Designing an antibody against HU-beta

The target is DNA-binding protein HU-beta from unclassified Ackermannviridae.

Target sequence: MNRTDLIAAVAKETGNTQAVVEAVIKASEGKIAEALIAGENVQLVGFGTFKSTPKEATTARNPKTGEEVAVAATNRVTFSVSDALKERLKK

Starting antibody Fv, numbered sequentially along each chain: VH: EVKLVESGGGLGQPGGSLRLSCATSGFTFSKYDMNWARQPPGKALEWLGFILAKVFGGTTEYSASVKGRFTISRDNSQGILYLQMNTLRAEDSATYYCARLEGNPDDYWGQGTSVTVSS VL: DVLMTQTPLSLPVSLGDQASISCRFSQSLLDSNEIKDLEWYLQKSGQSPKLLIYKVSNLASGVPDRFSGSGSGTDFTLKISRVEAEDLGVYYCFQLHTLPLTFGGGTKLEIK

All structures and binding effects described here are predicted by computation, not measured in a laboratory.

1. What happens when heavy D33E in CDR-H1 is paired with light N33W in CDR-L1? Prediction: The modelled interface deteriorates. In the baseline, the best design so far, heavy Asp33 only grazes target Val20, while light Asn33 hydrogen-bonds to the backbone of target Thr4 and rests against Ala8. The variant cannot be placed reliably. Tryptophan may be too bulky for that spot, but either substitution could be responsible.

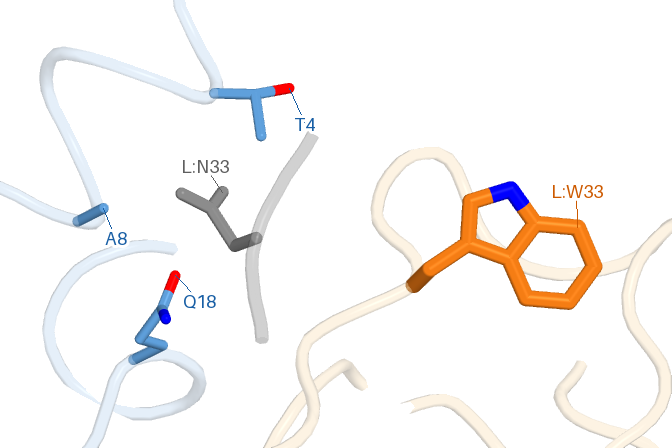
Light N33W, overlaid on the baseline pose near target Thr4, Ala8 and Gln18, with the old side chain gray, the new one orange and target residues blue. Only one of the repeated predictions is pictured each time, with dashes for its possible hydrogen bonds; the text goes by what most predictions agree on, which may be fewer bonds.

2. How does light D37L in CDR-L1 fare alongside light H97Y in CDR-L3? Prediction: Predicted affinity falls sharply. Light Asp37 lies against target Thr17 and hydrogen-bonds to the Gln18 backbone, a bond that leucine's side chain cannot make. Light His97 contacts target Gln18 and shares a backbone hydrogen bond with Ala19. No dependable pose emerges, and this step cannot separate the two substitutions.

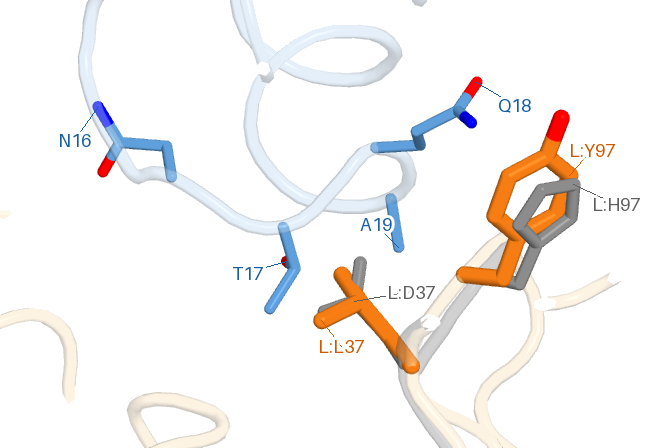
Light H97Y and D37L, overlaid on the baseline pose near target Asn16, Thr17, Gln18 and Ala19.

3. What does light S32N do in CDR-L1? Prediction: Predicted affinity is essentially unchanged. Serine only brushes target Thr4, and asparagine makes no consistent contact, so this position appears to contribute little. The baseline stays.

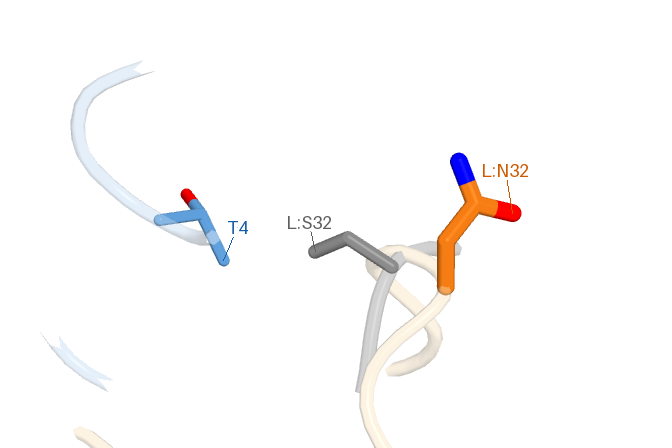
Light S32N beside target Thr4.

4. What follows from heavy L52I in CDR-H2? Prediction: The variant is predicted to bind more weakly. Leu52 sits against target Val20, whereas the isoleucine variant has no reliable pose. The two side chains are equally large and similarly hydrophobic, but isoleucine branches closer to the backbone, which suggests that shape matters here.

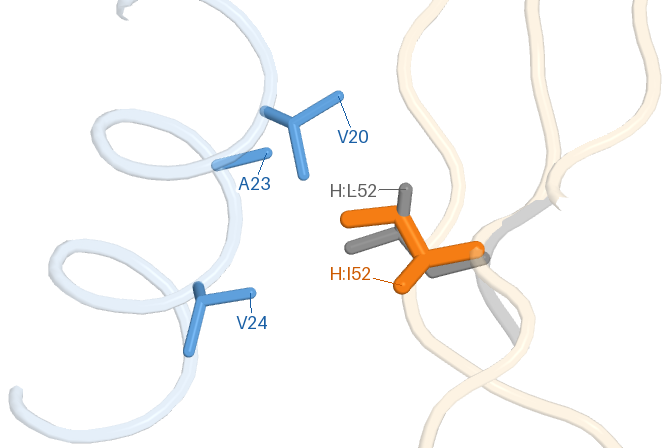
Heavy L52I near target Val20, Ala23 and Val24.

5. And if heavy L52I comes with light L101P in CDR-L3? Prediction: The pair is disfavored by the calculation. Heavy Leu52 contacts target Val20, light Leu101 lightly touches Ala19, and the variant's placement is again uncertain. Since L52I is unfavorable alone, proline's own effect remains unclear.

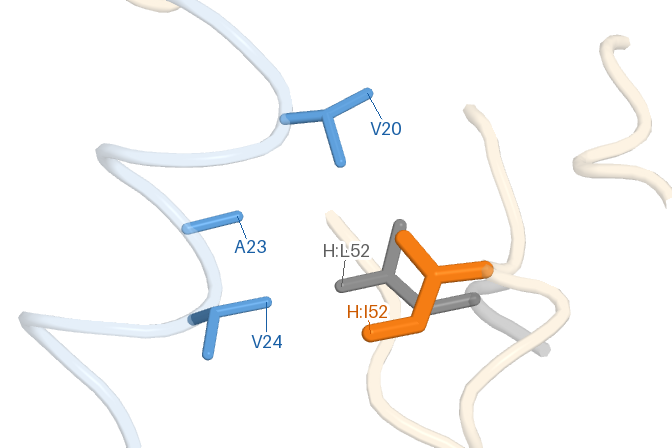
Heavy L52I with target Val20, Ala23 and Val24.

6. What comes of heavy F50R in CDR-H2 with light L96F in CDR-L3? Prediction: The modelled interface deteriorates severely. Heavy Phe50 covers target Val20 and Ala23, a nonpolar helical patch that offers arginine no charged partner. Light Leu96 lies against target Thr17 and bonds backbone to backbone with Ala19, where a rigid ring might fit poorly. With no trustworthy pose for the variant, both explanations are tentative.

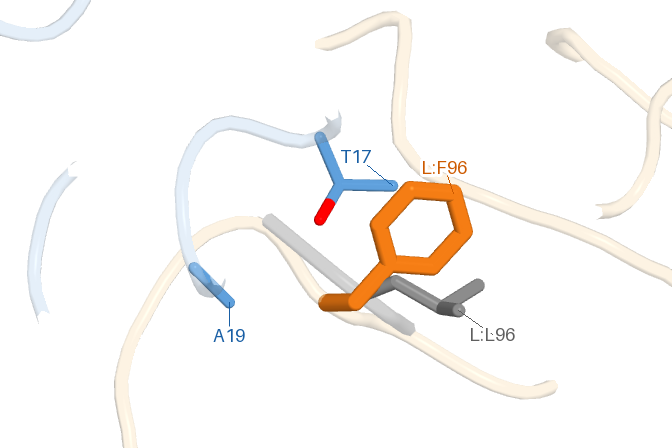
Light L96F, overlaid on the baseline pose near target Thr17 and Ala19.

7. How does the design respond to heavy T59V in CDR-H2 and light L99N in CDR-L3? Prediction: Predicted affinity rises. Heavy Val59 touches target Ala23 and Ala27 as threonine did, with a methyl replacing the hydroxyl. Light Leu99 lay against target Ala19, Glu22 and Ala23. Asparagine retains the Ala19 contact and the backbone hydrogen bond to Glu22, and adds hydrogen bonds to Glu22 and the Ala19 backbone. Heavy Glu61 loses its salt bridge to target Lys26. Better chemical matching at either substituted position may outweigh that loss. Both substitutions enter the baseline.

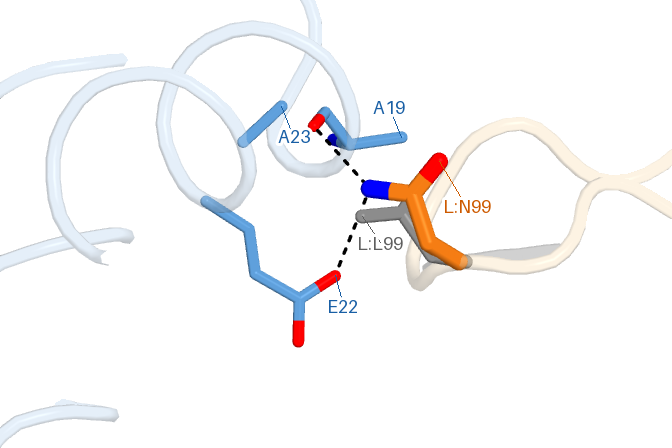
Light L99N beside target Ala19, Glu22 and Ala23.

8. What is the effect of heavy F50L with light K36Y in CDR-L1? Prediction: This variant is predicted to bind much more weakly. In the baseline, heavy Phe50 rests on target Ala23, and light Lys36 has no persistent target contact. The variant finds no convincing pose. Leucine may fill the ring's space poorly, although an effect of tyrosine cannot be excluded.

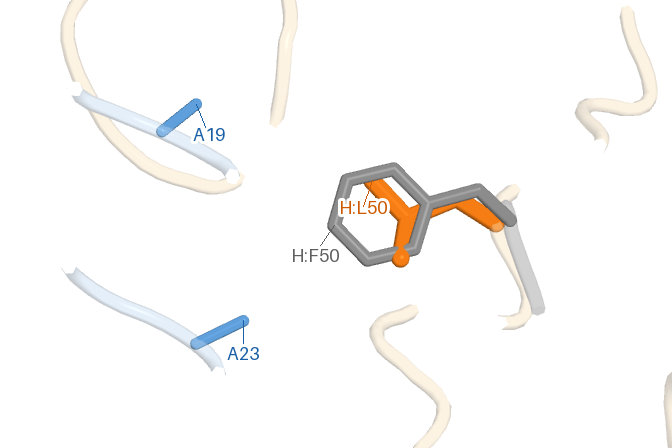
Heavy F50L near target Ala19 and Ala23.

9. Where do heavy F50P and V59L, both in CDR-H2, lead? Prediction: The calculation strongly disfavors them. Phe50 and Val59 both contact target Ala23, with Val59 also reaching Ala27, and the variant cannot be positioned with confidence. Proline constrains the backbone, and leucine needs more room than valine. All three replacements of Phe50 accompany large predicted losses, suggesting that its ring matters, though none is tested alone.

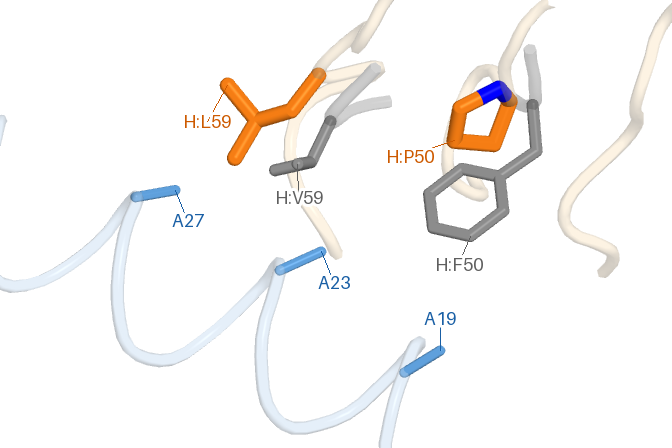
Heavy V59L and F50P, overlaid on the baseline pose near target Ala19, Ala23 and Ala27.

10. What does light H97Y do by itself? Prediction: The modelled interface improves. Tyrosine preserves the backbone hydrogen bond with target Ala19 and lays its ring against Gln18, a contact histidine lacks in the current baseline. Light Glu34, Lys36 and Asp37 also gain hydrogen bonds from their backbones to target Gln18, so the larger ring may hold that glutamine against CDR-L1. This points to D37L as the likelier cause of the loss in step 2. Tyr97 joins the baseline.

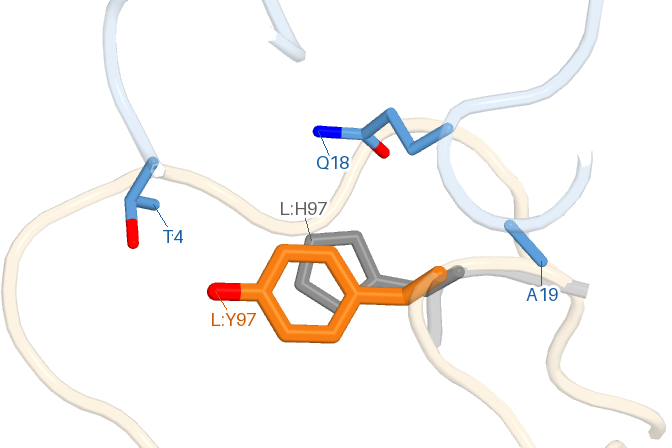
Light H97Y near target Thr4, Gln18 and Ala19.

11. How do light I35N and D37S play out in CDR-L1? Prediction: Predicted affinity drops steeply. Ile35 only skims target Gln18, while Asn35 contacts it and hydrogen-bonds to both Gln18 and the Ala8 backbone. However, Ser37 hardly reaches Gln18, giving up aspartate's two hydrogen bonds there and its close contacts with Thr17 and Gln18. Heavy Phe50 also loses target Val20, and light Asn33 loses Thr4. Together with step 2, this suggests that Asp37 is an anchor, though neither step isolates it.

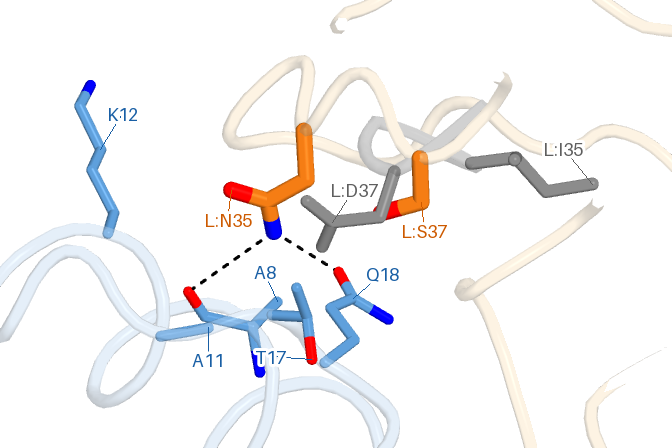
Light D37S and I35N with target Ala8, Ala11, Lys12, Thr17 and Gln18.

12. What about light I35T together with light Y97S? Prediction: The combination is disfavored by the calculation. Thr35, like isoleucine, only brushes target Gln18. Ser97 gives up tyrosine's close contact with Gln18 and the backbone bond with Ala19. Light Asn33 loses its hold on target Thr4, and light Glu34 trades its Gln18 bond for a salt bridge to Lys12. Light Asn99 gains contact with target Ala19. Removal of the ring is a plausible, but not isolated, cause.

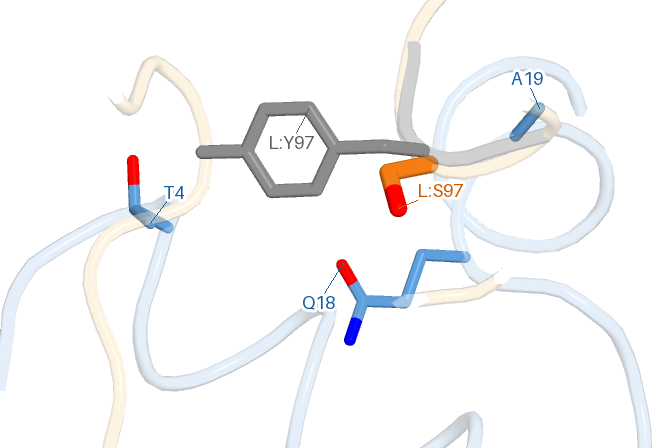
Light Y97S near target Thr4, Gln18 and Ala19.

13. What results from heavy D33N with light K36F? Prediction: The design is predicted to bind more tightly. Heavy Asn33 grazes target Val20 just as aspartate did. Light Phe36 keeps lysine's backbone hydrogen bond to target Gln18 and now nestles against Ala8, Ala11, Lys12 and Gln18. Light Glu34 gains a salt bridge to target Lys12, while light Asn33 loses its bond to Thr4. The ring plausibly suits this alanine-rich helical surface, but removing the heavy-chain charge may also help. The similar Tyr36 in step 8 came with F50L, so that result does not rule out a ring here. Both substitutions pass into the baseline.

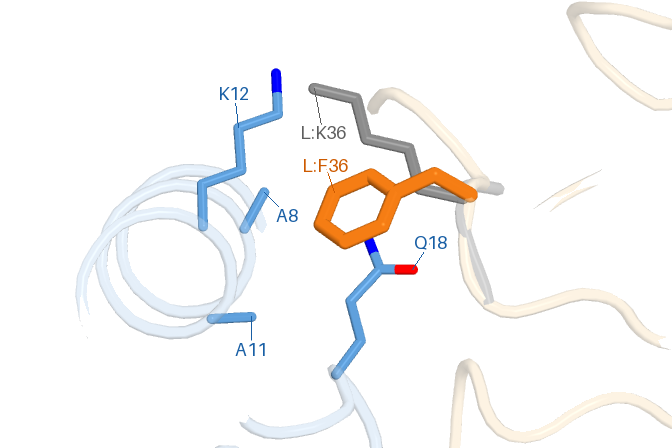
Light K36F with target Ala8, Ala11, Lys12 and Gln18.

14. What changes with heavy F56L in CDR-H2 and light L96M in CDR-L3? Prediction: The calculation shows no clear preference. Heavy Phe56 rests on target Val24, whereas leucine makes only glancing contacts with Asn16, Val20 and Val24. Light Met96 retains leucine's Thr17 contact and backbone bond with Ala19. Both positions seem to tolerate these nonpolar alternatives, unless opposing effects cancel. The baseline stays.

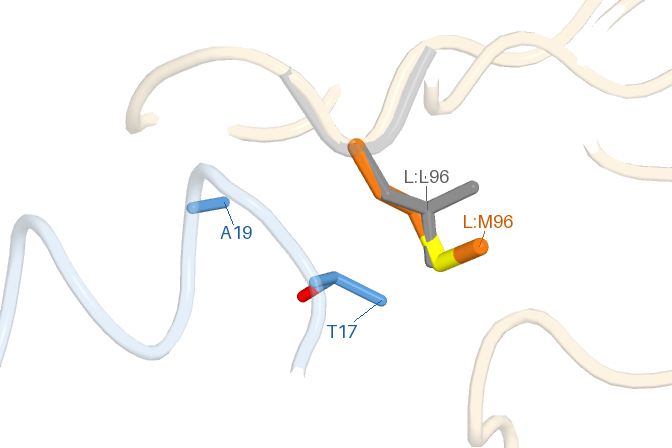
Light L96M beside target Thr17 and Ala19.

15. How does light N33Y fare with light Y97E? Prediction: Predicted affinity falls. Tyr33 contacts target Thr4 and Gln18, where asparagine only brushed Thr4. Glu97 keeps the Gln18 contact and Ala19 backbone bond, and adds a hydrogen bond to Gln18. Yet light Glu34 loses its bonds to target Lys12 and Gln18, and heavy Phe50 loses Val20. The local gains appear to come at the expense of the wider interface, and either substitution may be the cause.

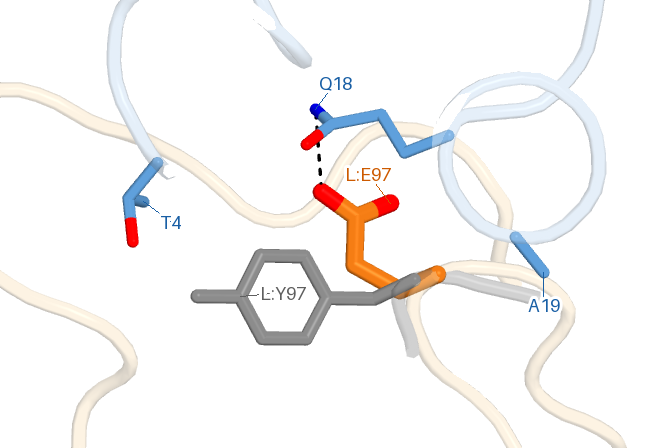
Light Y97E near target Thr4, Gln18 and Ala19.

16. What does light Y97L do alone? Prediction: The modelled interface deteriorates. Leucine retains both the contact with target Gln18 and the backbone bond with Ala19, so the contacts do not explain the decline. Tyrosine's broad, flat ring may fit better, which would agree with the results for histidine, serine and glutamate.

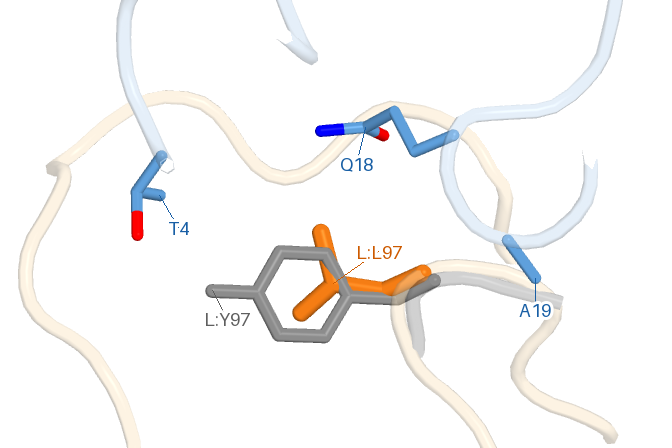
Light Y97L near target Thr4, Gln18 and Ala19.

The best design is the baseline from step 13, carrying heavy D33N and T59V and light K36F, H97Y and L99N. It is predicted to bind much more tightly than the starting antibody, with moderate confidence in the modelled interface.

Final sequence: VH: EVKLVESGGGLGQPGGSLRLSCATSGFTFSKYNMNWARQPPGKALEWLGFILAKVFGGVTEYSASVKGRFTISRDNSQGILYLQMNTLRAEDSATYYCARLEGNPDDYWGQGTSVTVSS VL: DVLMTQTPLSLPVSLGDQASISCRFSQSLLDSNEIFDLEWYLQKSGQSPKLLIYKVSNLASGVPDRFSGSGSGTDFTLKISRVEAEDLGVYYCFQLYTNPLTFGGGTKLEIK

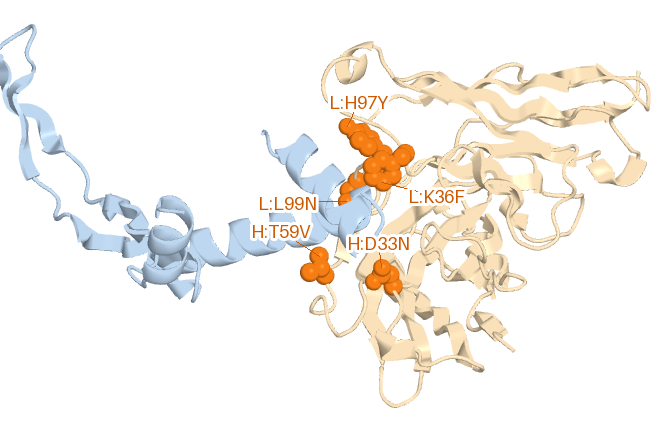
The final complex, with the target pale blue, the antibody pale orange and the side chains that differ from the start as orange spheres.

The predictions favor a binder that surrounds target Thr17, Gln18 and Ala19 with its light chain. The preferred arrangement has aspartate at light 37 bonding to the Gln18 backbone, tyrosine at light 97 against Gln18, and leucine or methionine at light 96 against Thr17, with the backbones of 96 and 97 bonding to Ala19. On one side, light Phe36 covers target Ala8 and Ala11, and light Glu34 pairs with Lys12. On the other, polar light Thr98 and Asn99 hydrogen-bond to target Glu22.

For the nonpolar helical face of target Val20, Ala23, Val24 and Ala27, the predictions favor heavy Phe50, Leu52 and Val59, with phenylalanine or leucine at 56. They most directly disfavor isoleucine at heavy 52 and leucine at light 97. Paired substitutions also argue against replacing heavy Phe50 or light Asp37, placing large rings at light 33, or gaining a local hydrogen bond at the cost of established contacts.